# Changing a minibinder against a DUF4189 domain-containing protein

The site on this DUF4189 domain-containing protein from Pseudomonadota posed a mixed chemical problem. Greasy and aromatic side chains on its strands lay beside exposed backbone, charged loops and a helix bearing both acid and base. A binder had to cover the nonpolar surface without burying polar groups unpartnered.

Target sequence: MHFFGSQAHAQMACPSGWIPYSATSCGPAPNSQQSPKPRDRGAPLQLGSRWGAIATDGVKGVLGTATGERSEQGAAGKALADCQAKGGTPCKLQISYANGCGAMIVGGRGFSTAYAGTKEEAIQRAMAVCRSDGDTECHVYYTDCSLPRRDP

Starting 69-residue minibinder: MRRRARREFERRLRRAVREGISLEEGREFLREVHRAYPGLPVTEELLRRFKNPMEVLFFFHAALRRLAA

The two are predicted to dock like this:
């Protein structure tokens, strides 16, 4: 018996002023509002993307997570390893994301994940998916963010 | 009676999700469930690996669903 999972309904927009870099990642727009691209003027071009991930074993109820990773593969691997260390067999990557926040909502029959530019929005999106199945016991079980940072 | 115990655990789980629970309270809750249902894969090593109460509740929710089958 498993939790019903996956397929966050929303493919969601990034925070204001950011654009999607992929289906699950956001980044700053190459926006005309800021100055022209200064290749050597000390602009914040040195911000690096930071990845997060959520992995689960829905049958055993095991959650593995990662944040602050420099690559999608690093985040996914760490989340899967965390899930496996807690006894998940098998662990399934539910979502990987960058430069935003992820959330997981669990209901009586399954769980949902989503991402957005803020924790609040990510929660709302995953909650909406959970509730769209008529589930009345949807609750937040995880949320965290991986936002761009300067590389040390 | 096992059926009565399971329903009581379900009520307590819903309460813990609504009201919150500390990590150690969650671990003790799973120890209690394991005493009632020794076939569940609850060990002290597993309990130590949980880092926040919601991980514990996610595991618990799945365990109760298996018992309901």

All structures and outcomes here were computed, and none comes from measuring binding. Each mutant was built on the best design so far, called the baseline, and compared with it.

## R49G/L57R

Predicted affinity for the R49G/L57R mutant went down. Binder R49 had lain against target A85 and K86, hydrogen bonding to the A85 backbone, while binder L57 touched target Y141. The mutant had no reliable modelled pose. Glycine removed a side chain and tends to loosen helices, and arginine put charge at a nonpolar contact, so either could have been responsible.

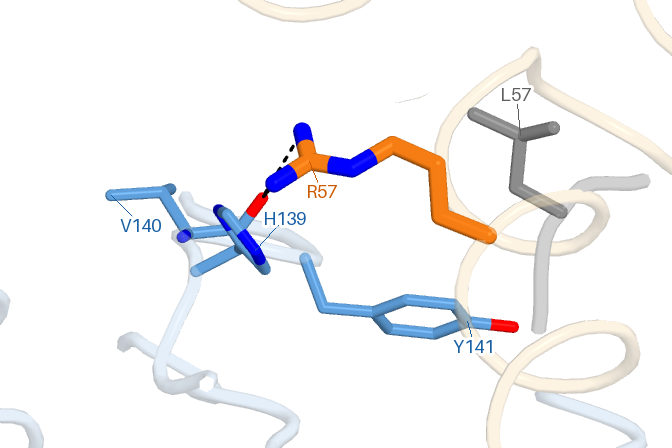
L57R beside target H139, V140 and Y141, with the old side chain gray, the new one orange and target residues blue. Dashes in these pictures mark polar contacts in a single prediction; the text counts only contacts that most of the models share.

## L46Q/R65K

For the L46Q/R65K mutant, predicted affinity improved greatly. In the binder's third helix, L46 had simply rested on target K86, whereas Q46 hydrogen bonded to its backbone. In the fourth helix, R65 had touched target M1, and K65 found the backbone of target G108. Binder F59 also gained contact with target V62, while binder F58 and H61 lost theirs with target F3 in this model.

Satisfying exposed backbone plausibly helped, though the credit could not be divided. Both changes entered the baseline.

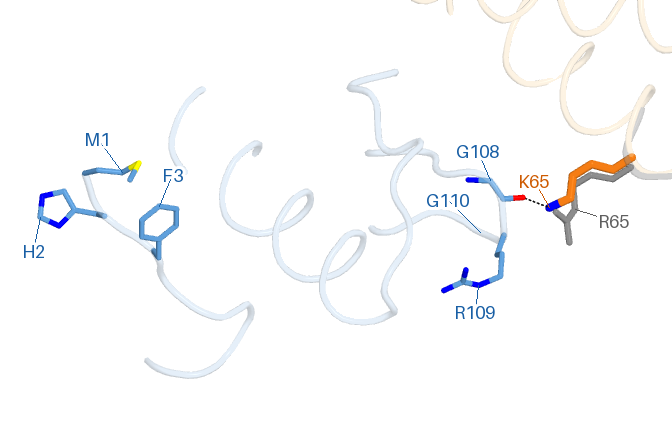
R65K near target M1, F3, G108 and R109.

## F59Y

F59Y was predicted to be favorable for binding. This fourth-helix position kept its backbone hydrogen bond to target G61, while its packing shifted from target G61 and V62 to K60 and V62. Binder F58 lost contact with target T56. Tyrosine may have suited this partly polar edge by keeping the ring and adding a hydroxyl, although no new hydrogen bond appeared. The change was carried forward.

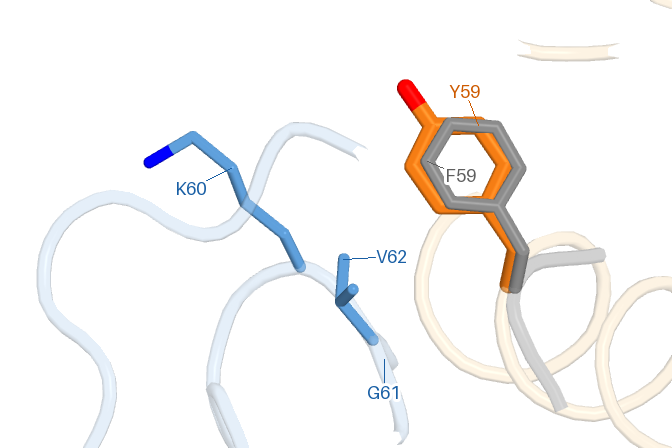
F59Y alongside target K60, G61 and V62.

## K65V

Predicted affinity for the K65V mutant fell sharply. Binder K65 had touched target M1 and hydrogen bonded to the G108 backbone, and with valine the complex could not be modelled with confidence. Valine is short, has no side-chain donor and is a poor helix former, any of which could have mattered.

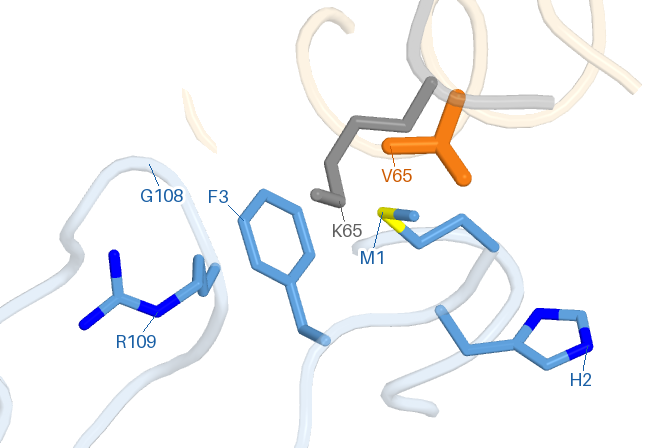
K65V laid onto the baseline pose, near target M1, F3 and G108.

## Y59E

For Y59E, predicted affinity declined steeply. The binder's tyrosine had covered target K60 and V62, and glutamate left no convincing pose. An acid beside K60 might look attractive, and the backbone bond to target G61 needs no particular side chain. The result therefore suggested that the ring's packing mattered more than a possible charge pair.

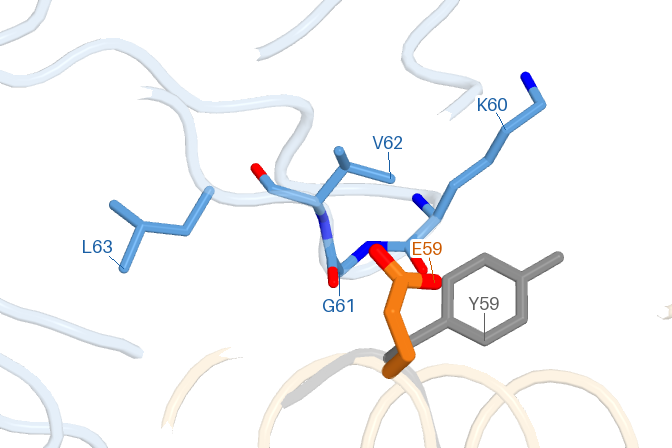
Y59E superimposed on the baseline pose, beside target K60, G61, V62 and L63.

## F50M

F50M was computed to be unfavorable for binding. F50, in the loop before the binder's fourth helix, had leaned on target K86, which methionine only grazed. A flat, rigid ring probably supported the hydrocarbon stem of that lysine better than a flexible chain did.

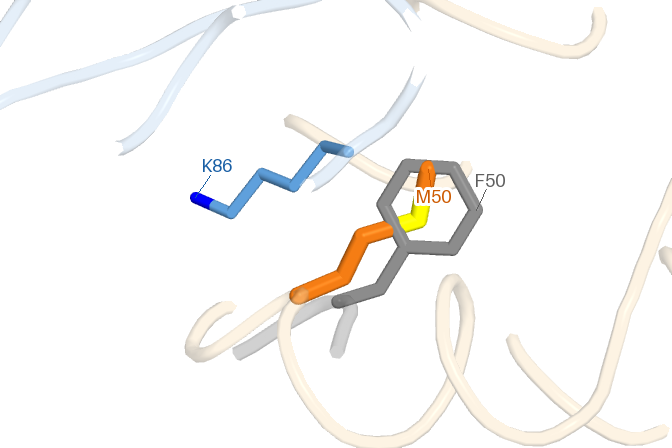
F50M next to target K86.

## K51L

Predicted affinity for the K51L mutant dropped heavily. From the same binder loop, K51 had formed a salt bridge with target D82 and a hydrogen bond to target T65. Leucine could make neither, and no dependable pose emerged. Those polar contacts apparently outweighed any repulsion between K51 and the nearby target K86.

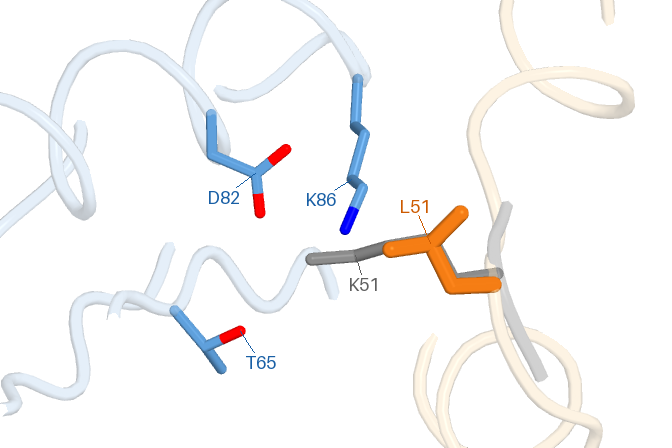
K51L near target T65, D82 and K86.

## R14K/Q46A

For R14K/Q46A, modelled affinity declined markedly. Position 14, in the binder's first helix, only brushed target E137 as either arginine or lysine. Binder A46 lost the hydrogen bond to the target K86 backbone and scarcely reached that residue, while binder Y59 gained packing on target G61. The missing glutamine bond was the likelier cause, though neither change was tested alone.

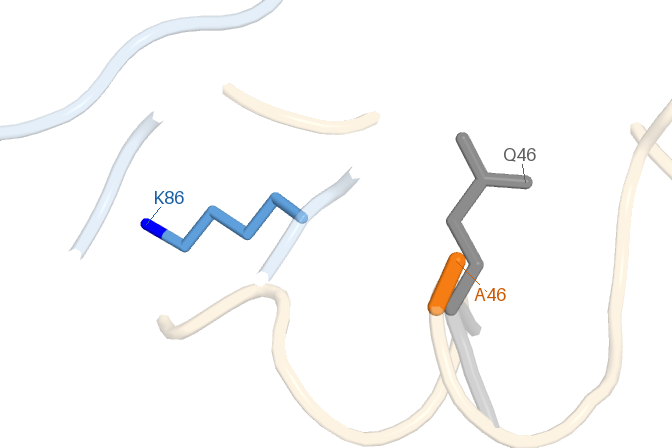
Q46A beside target K86.

## K65M/R66D

K65M/R66D was predicted to be highly unfavorable for binding. Binder K65 and R66 had donated hydrogen bonds to the backbones of target G108 and V59, respectively. Methionine kept length without a donor, aspartate reversed a charge, and the mutant could not be placed reliably. Backbone carbonyls generally suit donors over acids, but the individual costs remained unknown.

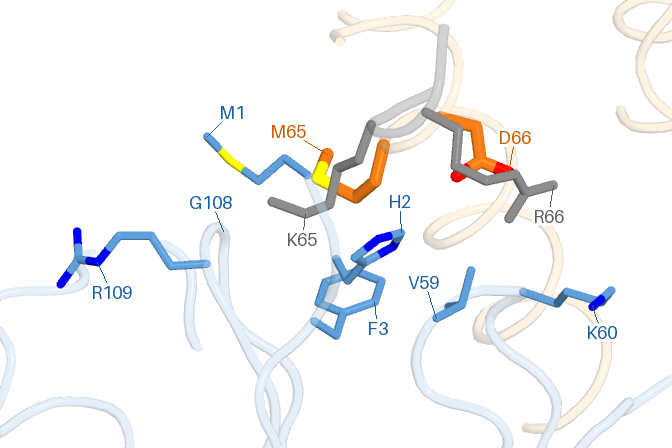
K65M/R66D overlaid on the baseline pose, near target M1, V59, K60 and G108.

## Q46W/F58V

Predicted affinity for the Q46W/F58V mutant went far down. Binder F58 had occupied the middle of the interface, against target G61, V62, L63, M104, V106 and Y141. Valine was probably too small to span that patch, while tryptophan replaced the binder glutamine bonded to target K86 with a bulky ring. No trustworthy pose remained to separate the effects.

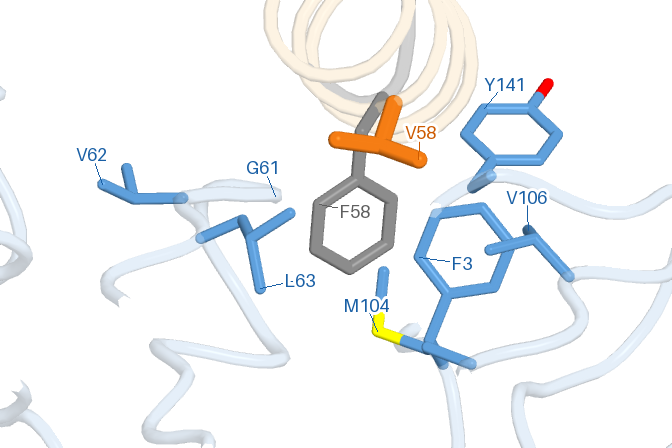
F58V laid onto the baseline pose, among target L63, M104, V106 and Y141.

## M54A/K65R

For M54A/K65R, predicted affinity held about steady. In the binder's fourth helix, M54 had touched target Y141, whereas A54 touched Y142. R65 kept the hydrogen bond to target G108 and packed against R109 in place of M1. Binder L57 and F58 gained contact with target Y141 and T56, respectively, while binder E55 came near the like-charged target D82.

Both positions seemed to allow some latitude, although a gain could have masked a loss. The baseline was unchanged.

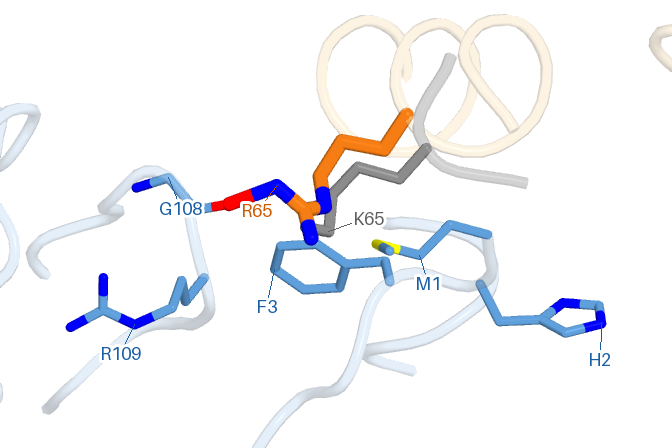
K65R near target M1, G108 and R109.

## K51A/R66G

K51A/R66G was computed to be very unfavorable for binding. The changes removed the binder side chains that had bonded to target T65 and D82 and to the V59 backbone, and the pose became uncertain. This agreed with K51L, although glycine's lost contact and its tendency to fray helices could also have contributed.

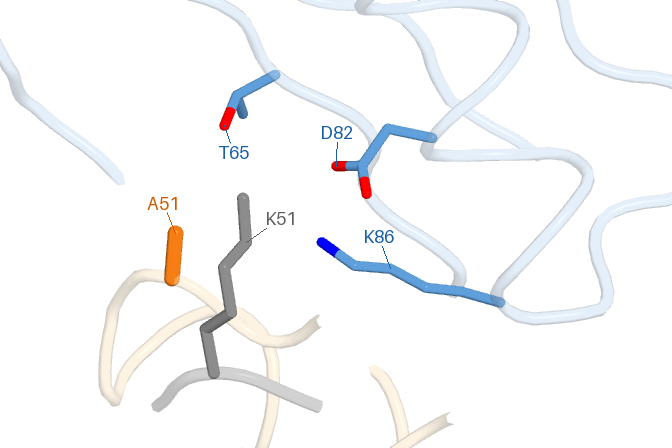
K51A near target T65, D82 and K86.

## R14W/F58Y

Predicted affinity for the R14W/F58Y mutant fell substantially, and no credible pose was found. Binder R14 had hardly met target E137, while F58 sat among target L63, M104, V106 and Y141. A hydroxyl could be costly to bury in that largely nonpolar setting. Tryptophan might also have disturbed the binder's first helix, so tyrosine could not take all the blame.

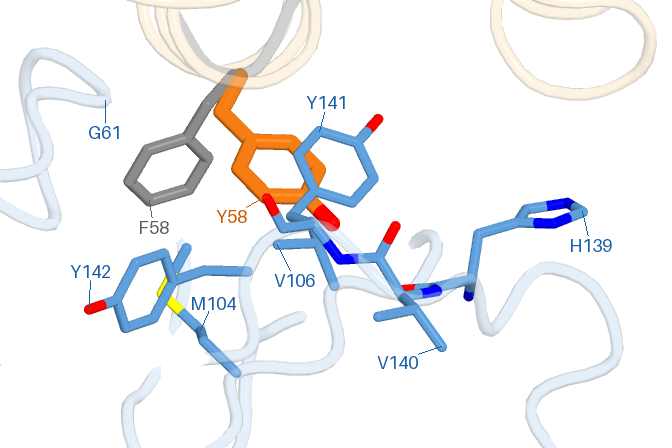
F58Y superimposed on the baseline pose, near target G61, M104, V106 and Y141.

## E55T

For E55T, predicted affinity declined sharply. E55, in the binder's fourth helix, had formed a salt bridge with target K86, and the threonine mutant had no well-defined pose. Being short and neutral, threonine could not replace that pairing, and its branching may also have weakened the helix.

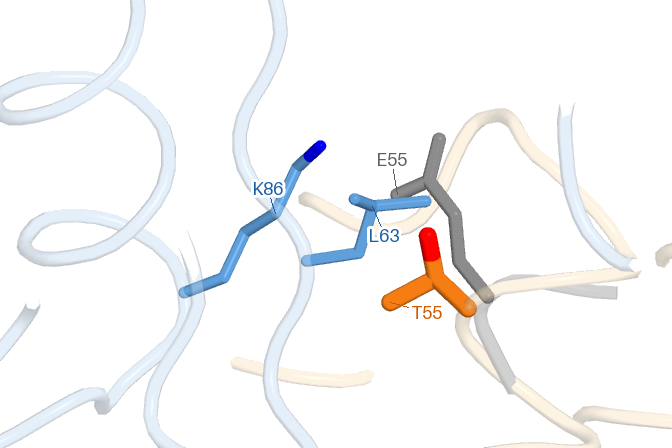
E55T overlaid on the baseline pose, beside target L63 and K86.

## L57R

L57R alone was predicted to be strongly unfavorable for binding. Binder L57 made only glancing contact with target Y141 in this baseline, yet arginine left the pose unresolved. So small a contact did not explain the loss. Leucine may have supported the binder's own fold, or the position may have tolerated a long, charged chain poorly.

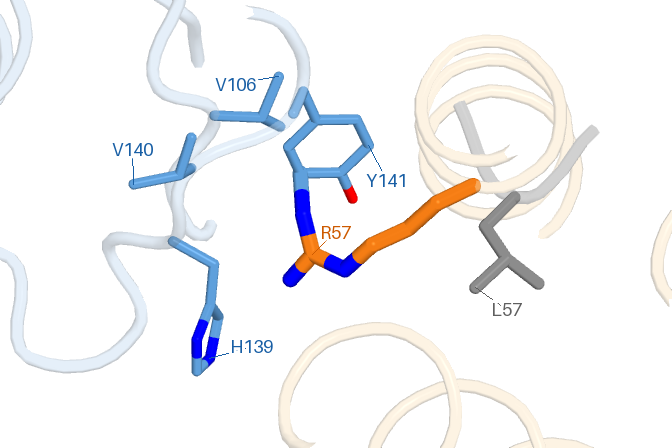
L57R near target V106, H139, V140 and Y141.

## H61K

Predicted affinity for the H61K mutant went up. In the binder's fourth helix, H61 had touched target F3, whereas K61 lay against target V106, part of the patch beneath binder F58. Lysine's hydrocarbon stem may have extended the coverage of that patch while leaving its charged tip in water. The change joined the baseline.

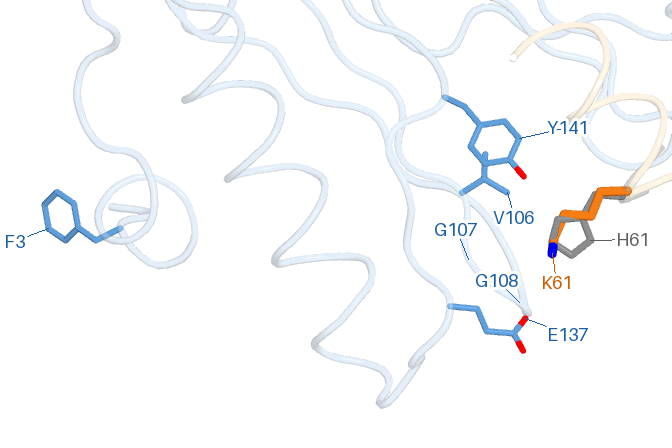
H61K among target F3, V106, G108, E137 and Y141.

## G39D/M54E

For G39D/M54E, computed affinity declined considerably. Binder loop position 39 had no persistent target contact before or after, and E54 still touched target Y141 as methionine had. The contacts thus offered little explanation. Placing a carboxylate against the aromatic ring may have been costly, or the loop may have needed glycine's flexibility.

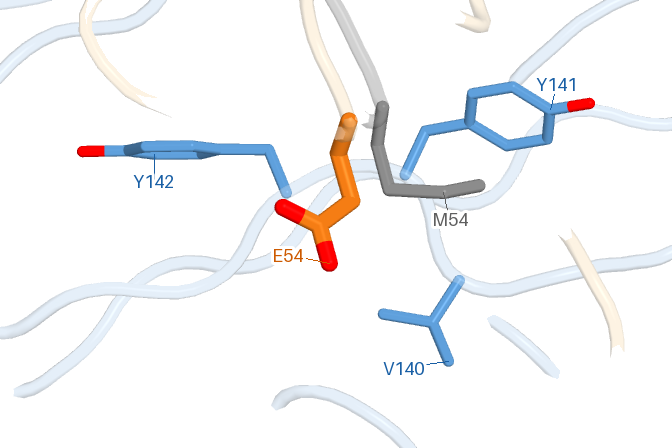
M54E beside target V140, Y141 and Y142.

## M54E/K65R

M54E/K65R was predicted to be decidedly unfavorable for binding. Binder E54 again touched target Y141. Binder K65 by now only skimmed target G108, and R65 made no lasting contact. Binder F50 and L57 gained packing on target K86 and Y141, respectively, while binder E55 approached the like-charged target D82.

Since K65R had been tolerated alongside M54A on an earlier baseline, and both M54E mutants fared badly, suspicion fell on the acid at 54, though it was never isolated.

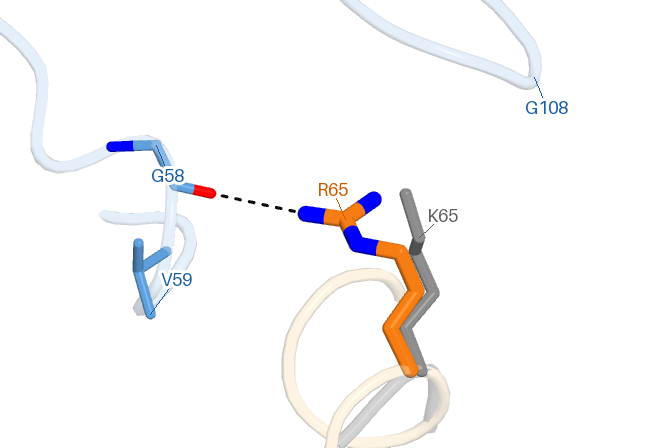
K65R near target G58, V59 and G108.

## The resulting design

The best design carried L46Q/F59Y/H61K/R65K. Its predicted binding was far better than the starting design's, and its interface was modelled with confidence.

Final sequence: MRRRARREFERRLRRAVREGISLEEGREFLREVHRAYPGLPVTEEQLRRFKNPMEVLFYFKAALKRLAA

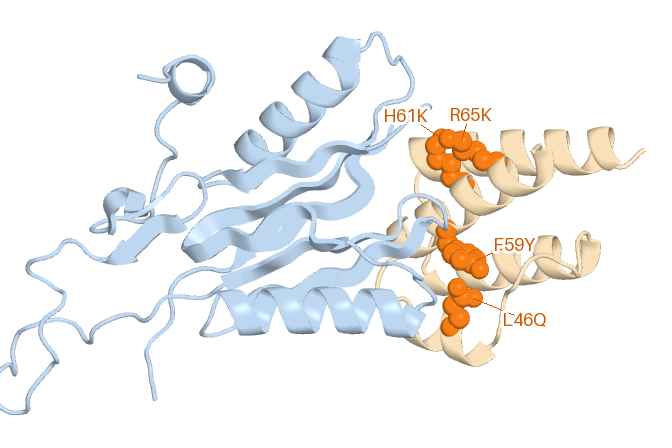
The whole final complex, with the target pale blue, the binder pale orange and side chains that differ from the start as orange spheres.

## What this target wants from a binder

On the target's strands, the predictions favored nonpolar coverage. Binder F58 sat centrally against target L63, M104, V106, F111 and Y141, flanked by binder V17 and M54 on Y141 and K61 on V106. Phenylalanine looked safest at 58, although its replacements always came with a second change. Position 59 favored an aromatic ring, preferably tyrosine, with its backbone bonded to target G61.

On the target's helix, they favored matched polar groups: binder K51 for target D82 and T65, binder E55 for K86, and binder Q46 for the K86 backbone. Binder R49 packed there too, and phenylalanine was preferred to methionine at 50. Toward the target's loops, long basic side chains looked best, with binder R66 bonding to the V59 backbone and lysine or arginine at 65, although K65 kept no firm contact in the final model.

The predictions argued against removing the charge at binder 51 or 55, and against valine at 65, arginine at 57, glutamate at 59 and probably glutamate at 54. Even a position that hardly touched the target, such as 57, could be costly to change.